# Nanobody edits at the surface of an MmcQ/YjbR family protein

A loop glutamate, flanked by charged neighbours and a helix bearing nonpolar side chains, marks this site on the MmcQ/YjbR family DNA-binding protein from Streptosporangium. The binder is a nanobody (VHH).

Target sequence: MAVVDDVRALGIELERSYHAYVRGRLKFRVGQIVYAAFSVDESVMGFAFPKEERAALVVGDPRKFQMPAASELRFNWVHADLALLEPAEAREFVVDAWRMVVPNKLSRAYDLAHPDGPG

Starting nanobody: EVQLVESGGGLVQPGGSLRLSCAASGRISGVALLAWFRQAPGQEREFVAGILWLTRRPLYADSVRGRFTNSRDNSKNTLYLQMNSLRAEDTAVYYCAALPTSTALRYYVDDEDFYWGQGTLVTVSS

The two are predicted to dock like this:
């Protein structure tokens, strides 16, 4: 099952991505945009995800995925319990969140370099 | 309004295979999720598999992961469920269900927010 260390390197390795810490919470950013963020105990990952489909994702597995707070519903954002994800699954969510915050050219370049996904 | 018609249910031996089809018609633009649920006698309806429409991400319940494969044919607006290595506990009525994008934006989603098919019975018995 996944822990933050399964995705931590992606937050640096993805093009234009870097780590930030805000009040003890790890965040992955591109420019000023946060596309992944972790709870203080690192058990929960928030990540960019299309708001049009996040309730459907939660329907598929309400143990793994949770809606964000009601005040956050306008953002493309959803939560996951990391311990309930497979490591490869967690990596795929991080890469897809990053795709939402970079130009399509970078997303396509990533696919060409990783035909089997993020590993 | 969306209409969903399931087909492909039947009787099969353990270890066998079946392929279910769900044909969607009506106002299917703006569907967020097209999915299969199942309900065994005396049990609550449970999610089996589905496809998120925009991201094309397949979703599977843990109990069927690796045995069932869902796919869609966009030209026919049809969701398929290929069920392999069937077990007695897979016996249930299988329902196709569609969740509209407008409903998927709400904080709470329940069974009334889906369009449901009429169901197709799958029986796995020796």
């Amino acid at each position: 099952m996944a822990v933050v260390d399964d995705v931590r390197a992606l937050g640096i390795e993805l093009e234009r991505s870097y780590h930030a810490y805000v009040r003890g919470r790890l965040k992955f950013r591109v420019g000023q945009i946060v596309y992944a963020a972790f709870s203080v105990d690192e058990s929960v990952m928030g990540f960019a995800f299309p708001k049009e489909e996040r309730a459907a994702l939660v329907v598929g597995d309400p143990r793994k995925f949770q809606m964000p707070a009601a005040s956050e519903l306008r953002f493309n954002w959803v939560h996951a319990d990391l311990a309930l994800l497979e490591p490869a699954e967690a990596r795929e969510f991080v890469v897809d969140a990053w795709r939402m915050v970079v130009p399509n050219k970078l997303s396509r370049a990533y696919d060409l370099a990783h035909p089997d996904g993020p590993g | 309004e969306v209409q969903l018609v399931e087909s492909g249910g039947g009787l099969v031996q353990p270890g066998g295979s079946l392929r279910l089809s769900c044909a969607a018609s009506g106002r299917i633009s703006g569907v967020a999720l097209l999915a299969w649920f199942r309900q065994a006698p005396g049990q609550e309806r449970e999610f089996v598999a589905g496809i998120l429409w925009l991201t094309r991400r397949p979703l599977y319940a843990d109990s069927v992961r690796g045995r069932f494969t869902n796919s869609r044919d966009n030209s026919k607006n049809t969701l398929y469920l290929q069920m392999n290595s069937l077990r007695a506990e897979d016996t249930a009525v299988y329902y196709c269900a569609a969740l509209p994008t407008s409903t998927a934006l709400r904080y709470y989603v329940d069974d009334e927010d889906f369009y449901w098919g009429q169901g197709t019975l799958v029986t796995v018995s020796s």

Numbering runs sequentially along each chain and follows no antibody scheme. The glutamate is target Glu53, which forms hydrogen bonds with Trp53, Leu54 and Thr55 of the binder's CDR2 loop. The binder's CDR3 loop lies alongside, reaching from target Lys51 and Glu52 to Met67 and Leu73.

Nothing here is measured in a laboratory: the structures are predicted, and each effect is judged from the computed interface. Each trial edits the parent, meaning the best binder design so far, and is compared with it.

## Nonpolar contacts of the CDR loops

Trial 1, Leu33Asp/Tyr107Leu, gives a far poorer predicted binder. In the parent, Leu33 of CDR1 rests on target Ala56, and Tyr107 of CDR3 covers target Met67, Ala70 and Leu73. The variant cannot be placed reliably on the target. A carboxylate beside a methyl group and the loss of a broad ring could both be costly, but their effects cannot be separated.

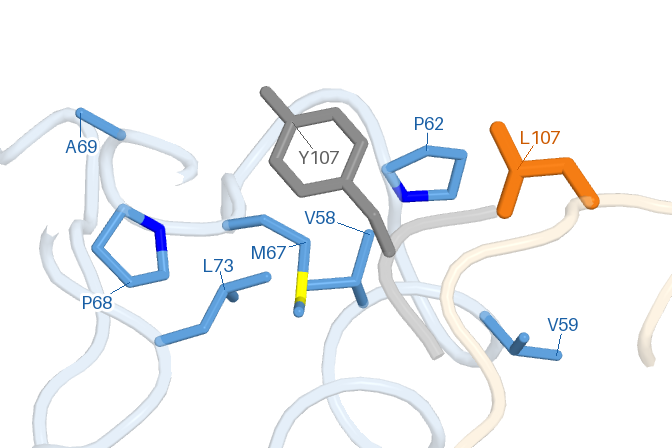
Tyr107Leu, laid onto the parent's pose near target Val59, Met67 and Leu73, with the old side chain gray, the new one orange and target residues blue. Throughout, dashed lines are the polar contacts of just the one model drawn; the text counts only contacts that most of the models share.

In trial 2, Phe114Ile is predicted to impair binding. Binder Phe114, in CDR3, only grazes target Val59, yet with isoleucine the docking becomes uncertain. So light a contact explains little, though the ring may help support the loop.

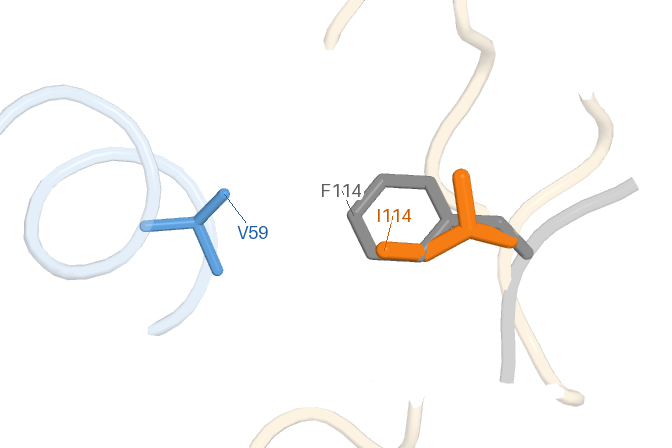
Phe114Ile beside target Val59.

Trial 3, Arg106Gly, leaves predicted binding about level and is not kept. Both residues at this CDR3 position merely brush target Ala55 and Met67, suggesting that the arginine side chain offers little net benefit.

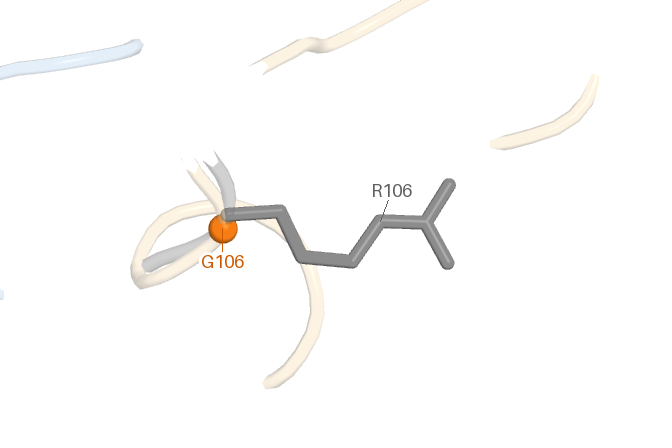
Arg106Gly, with no target residue near enough to draw.

Leu52Gln, in trial 4, comes out far behind in the prediction. Binder Leu52, in CDR2, nestles against target Phe49, Glu53 and Ala56, whereas the variant has no dependable placement. Glutamine is similar in size, but its amide probably lacks hydrogen-bond partners against the phenyl ring and methyl group.

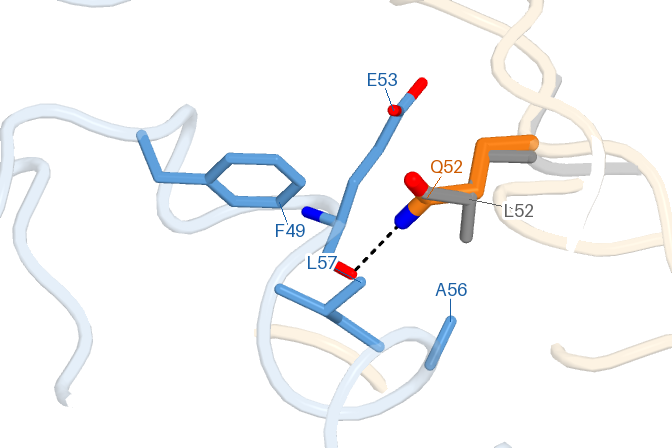
Leu52Gln among target Phe49, Glu53, Ala56 and Leu57.

In trial 5, Arg106Leu is predicted to improve binding, and the variant replaces the starting design as the parent. Like arginine, leucine only skims target Ala55 and Met67, so the contacts do not explain the gain. Since removing the charge with glycine makes no clear difference, a nonpolar side chain may itself suit this part of the loop.

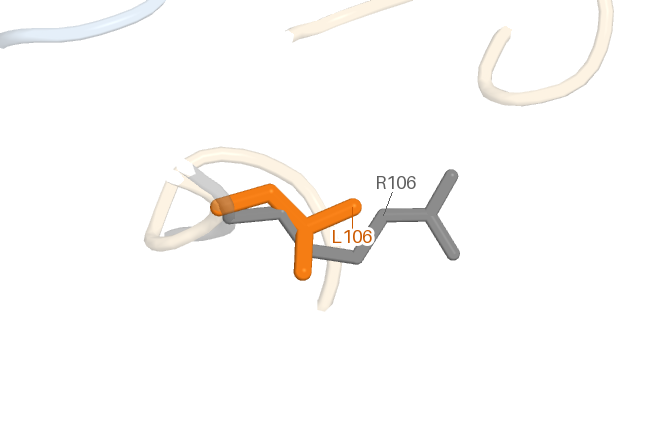
Arg106Leu, with no target residue within drawing distance.

## Around the target's charged loop

Trial 6, Leu54Pro, is predicted to diminish binding sharply. Binder Leu54 lies against target Glu53 and makes a backbone hydrogen bond to it, while the proline variant yields no trustworthy complex. Proline lacks an amide hydrogen and restricts the backbone, so it plausibly disrupts the hold of CDR2 on the glutamate.

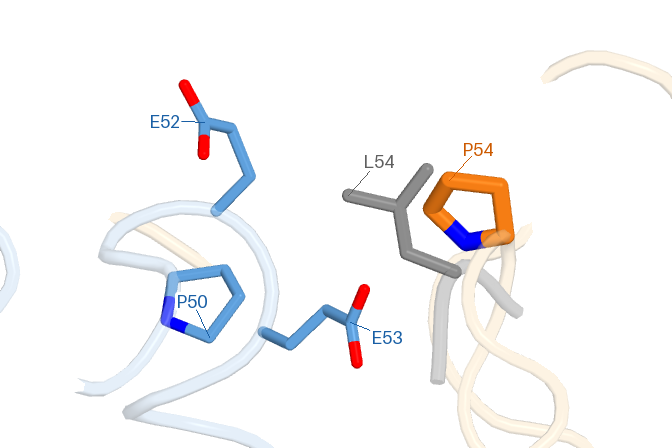
Leu54Pro beside target Pro50, Glu52 and Glu53.

Ala104Leu makes a poorer predicted binder in trial 7. The parent's alanine, in CDR3, sits at the fringe of target Lys51, Glu52 and Ala55. With leucine the binding mode is unresolved. Its branched, nonpolar side chain may fit this charged edge badly.

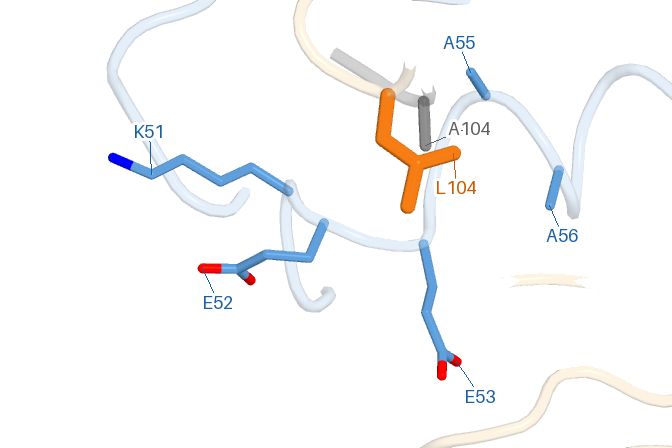
Ala104Leu near target Lys51, Glu52 and Ala55.

Trial 8, Leu106Glu, comes out behind in the prediction. Leucine's glancing contact with target Ala55 and Met67 gives way to an uncertain docking. A preference for nonpolar character here would fit the results for arginine, glycine, leucine and glutamate alike.

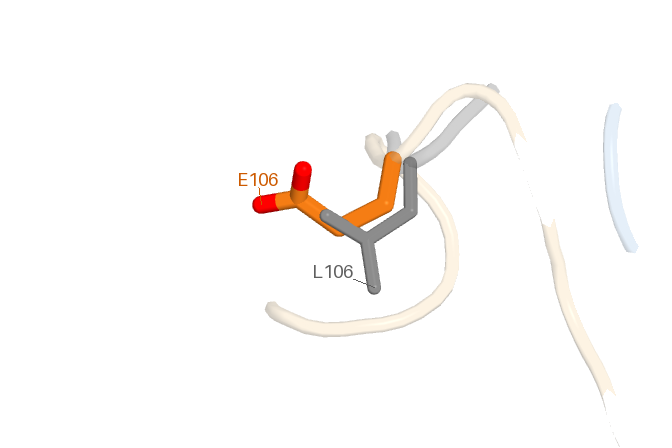
Leu106Glu, with no target residue close enough to appear.

In trial 9, Ala104Gly is predicted to boost binding and is carried forward. Where alanine makes only marginal contacts, glycine forms a backbone hydrogen bond to target Arg54. Elsewhere, binder Leu99 gains contact with target Ala55, and binder Leu52 loses its packing against target Glu53. Glycine's flexibility may let CDR3 settle against the helix.

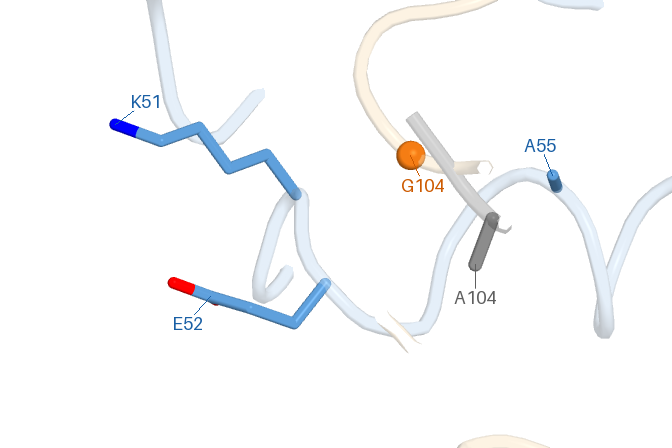
Ala104Gly near target Lys51, Glu52 and Ala55.

Gly104Arg, in trial 10, is predicted to impair binding. Arginine keeps the backbone bond to target Arg54 and adds packing against target Lys51 and Glu52, while binder Leu52 again meets target Glu53. The added contacts do not account for the loss, which might reflect a positive charge placed near the target lysine.

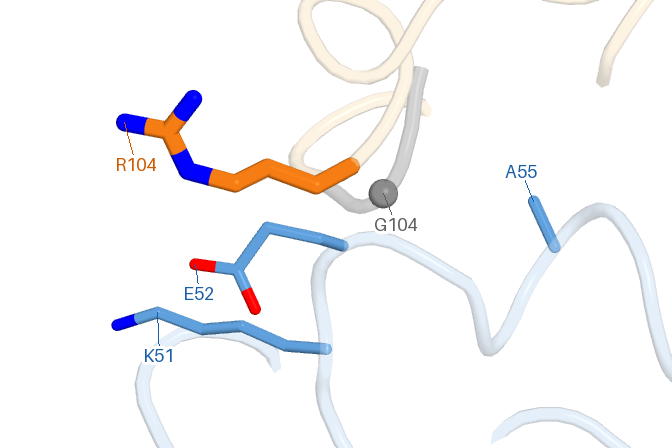
Gly104Arg beside target Lys51, Glu52 and Ala55.

## The target helix and its flanks

Trial 11, Leu99Val, yields a much poorer predicted binder. Binder Leu99, in CDR3, lies across target Ala55 and Ala56, and the variant finds no convincing position. Valine is shorter and branches nearer the backbone, so it may fail to reach these small side chains.

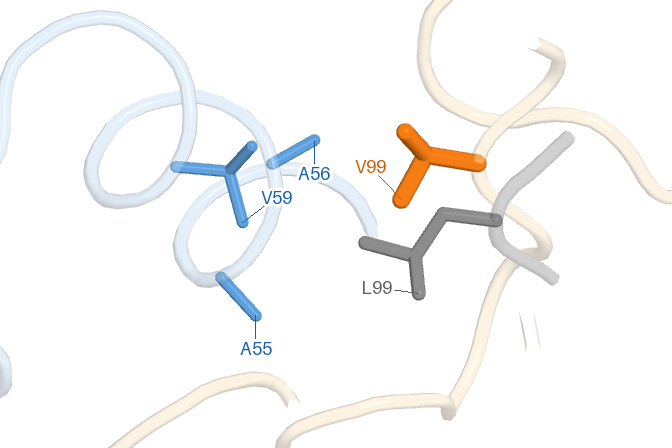
Leu99Val facing target Ala55, Ala56 and Val59.

In trial 12, Gly104Glu/Tyr107Ile comes out far behind in the prediction. The parent's Gly104 bonds to target Arg54 and its Tyr107 leans on target Met67 and Leu73, but the variant's contacts cannot be assigned. Glutamate may be repelled by target Glu52, and isoleucine may cover the nonpolar patch less well than a ring. Neither edit is tested alone.

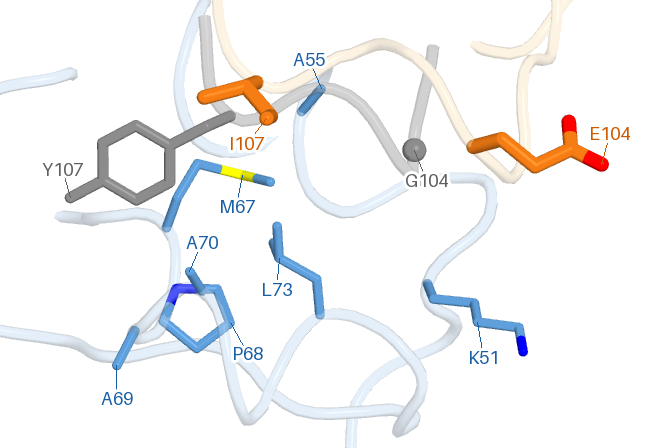
Gly104Glu/Tyr107Ile with target Lys51, Ala55, Met67, Ala70 and Leu73.

Gly104Tyr, in trial 13, leaves the prediction essentially unchanged, so glycine stays. Tyrosine retains the backbone bond to target Arg54 and lies against target Lys51, and binder Leu52 regains contact with target Glu53. A large residue can evidently fit here, so size alone does not explain the leucine and arginine results.

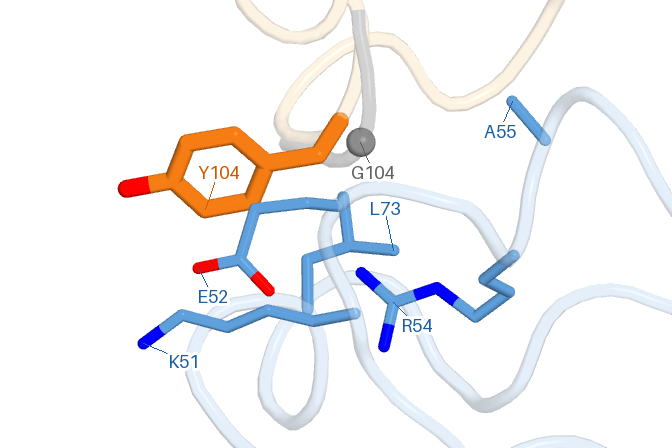
Gly104Tyr near target Lys51, Glu52, Arg54 and Ala55.

Trial 14, Leu59Trp, is predicted to diminish binding greatly. Binder Leu59, in CDR2, meets target Leu57 in a simple aliphatic contact. With tryptophan no reliable complex emerges, probably because the rigid indole is too bulky for the space.

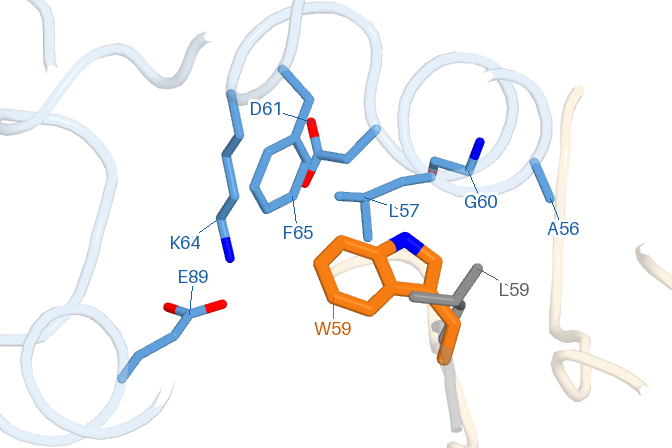
Leu59Trp among target Leu57, Gly60, Asp61 and Lys64.

## CDR2 and CDR3 across the site

In trial 15, Trp53Leu/Thr101Lys gives a far better predicted binder and becomes the parent. Binder Leu53 keeps tryptophan's backbone bond to target Glu53, and binder Lys101 contacts target Glu52 as threonine does. Binder Leu52 and Thr55 gain packing against target Glu53 and Pro50, respectively. Lysine may complement the acidic loop, although no salt bridge is seen, and the smaller leucine may help CDR2 seat itself. The gain cannot be assigned to either edit.

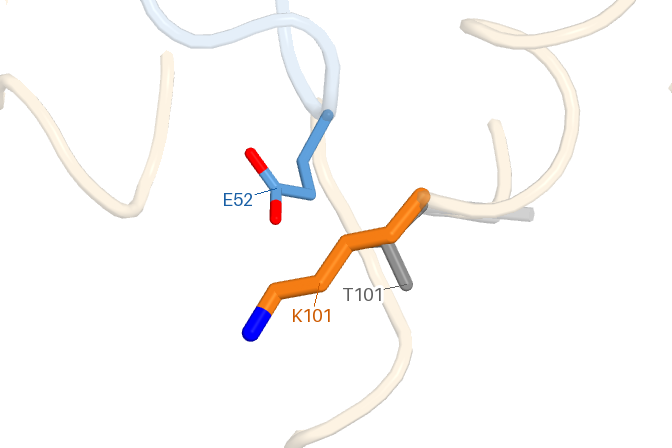
Thr101Lys beside target Glu52.

Trial 16, Gly104Tyr/Tyr107Trp, comes out behind in the prediction. Binder Tyr104 keeps the bond to target Arg54 and adds contact with target Lys51 and Glu52. Binder Trp107 covers target Met67 and Ala70, as tyrosine does, and also reaches target Leu73. This broader contact does not explain the decline. The neutral result for Gly104Tyr alone casts suspicion on tryptophan, but it comes from a different parent.

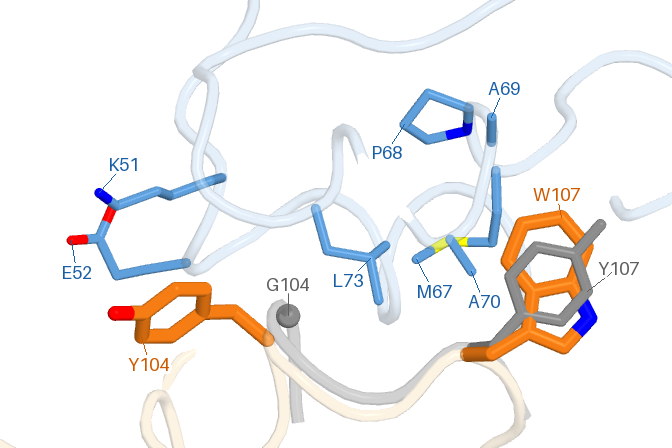
Gly104Tyr/Tyr107Trp with target Lys51, Glu52, Met67, Ala70 and Leu73.

Pro58Ser, in trial 17, makes no appreciable difference to predicted binding and is not kept. Neither residue at this CDR2 position holds a lasting contact with the target, and proline's rigidity appears dispensable.

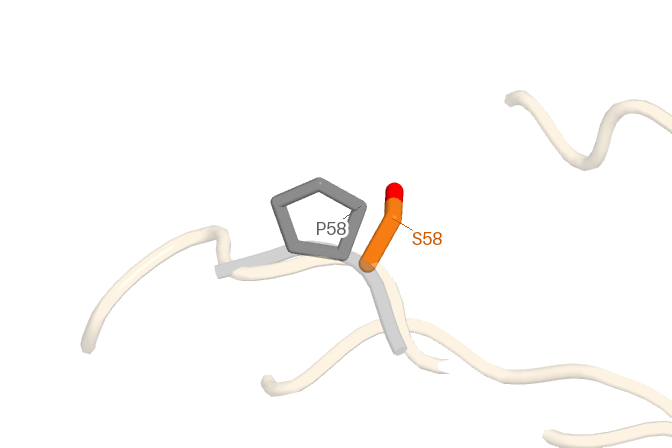
Pro58Ser, with no target residue near enough to show.

## The interface as a whole

The best design is that of trial 15. It carries Trp53Leu/Thr101Lys/Ala104Gly/Arg106Leu and is a far better predicted binder than the start, with a confidently modelled interface.

Final nanobody: EVQLVESGGGLVQPGGSLRLSCAASGRISGVALLAWFRQAPGQEREFVAGILLLTRRPLYADSVRGRFTNSRDNSKNTLYLQMNSLRAEDTAVYYCAALPKSTGLLYYVDDEDFYWGQGTLVTVSS

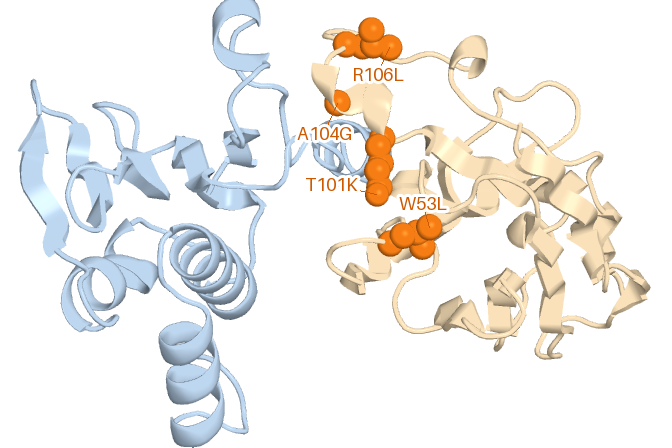
The final complex, with the target pale blue, the binder pale orange and side chains that differ from the start as orange spheres.

The predictions favor a binder that holds target Glu53 through the backbone of CDR2 residues 53 to 55 and surrounds the adjoining helix with nonpolar side chains. Leucine suits binder positions 52, 54, 59 and 99, and phenylalanine suits 114. Binder Leu33 on target Ala56 and binder Tyr107 on target Met67 also look worth keeping, although they are changed only in paired edits. The salt bridge from binder Arg57 to target Asp96 is present in both the starting and final designs but is untested.

Around this core, the predictions favor leucine at binder position 106, the Leu53 and Lys101 pair, and glycine or tyrosine at 104 with a backbone bond to target Arg54. They disfavor proline at binder position 54, a polar amide at 52, a bulky ring at 59, a shorter branch at 99, leucine or arginine at 104, and glutamate at 106. Added contact alone is a poor guide: this target appears to want side chains matched in shape and polarity, on loops that leave the backbone free to form hydrogen bonds.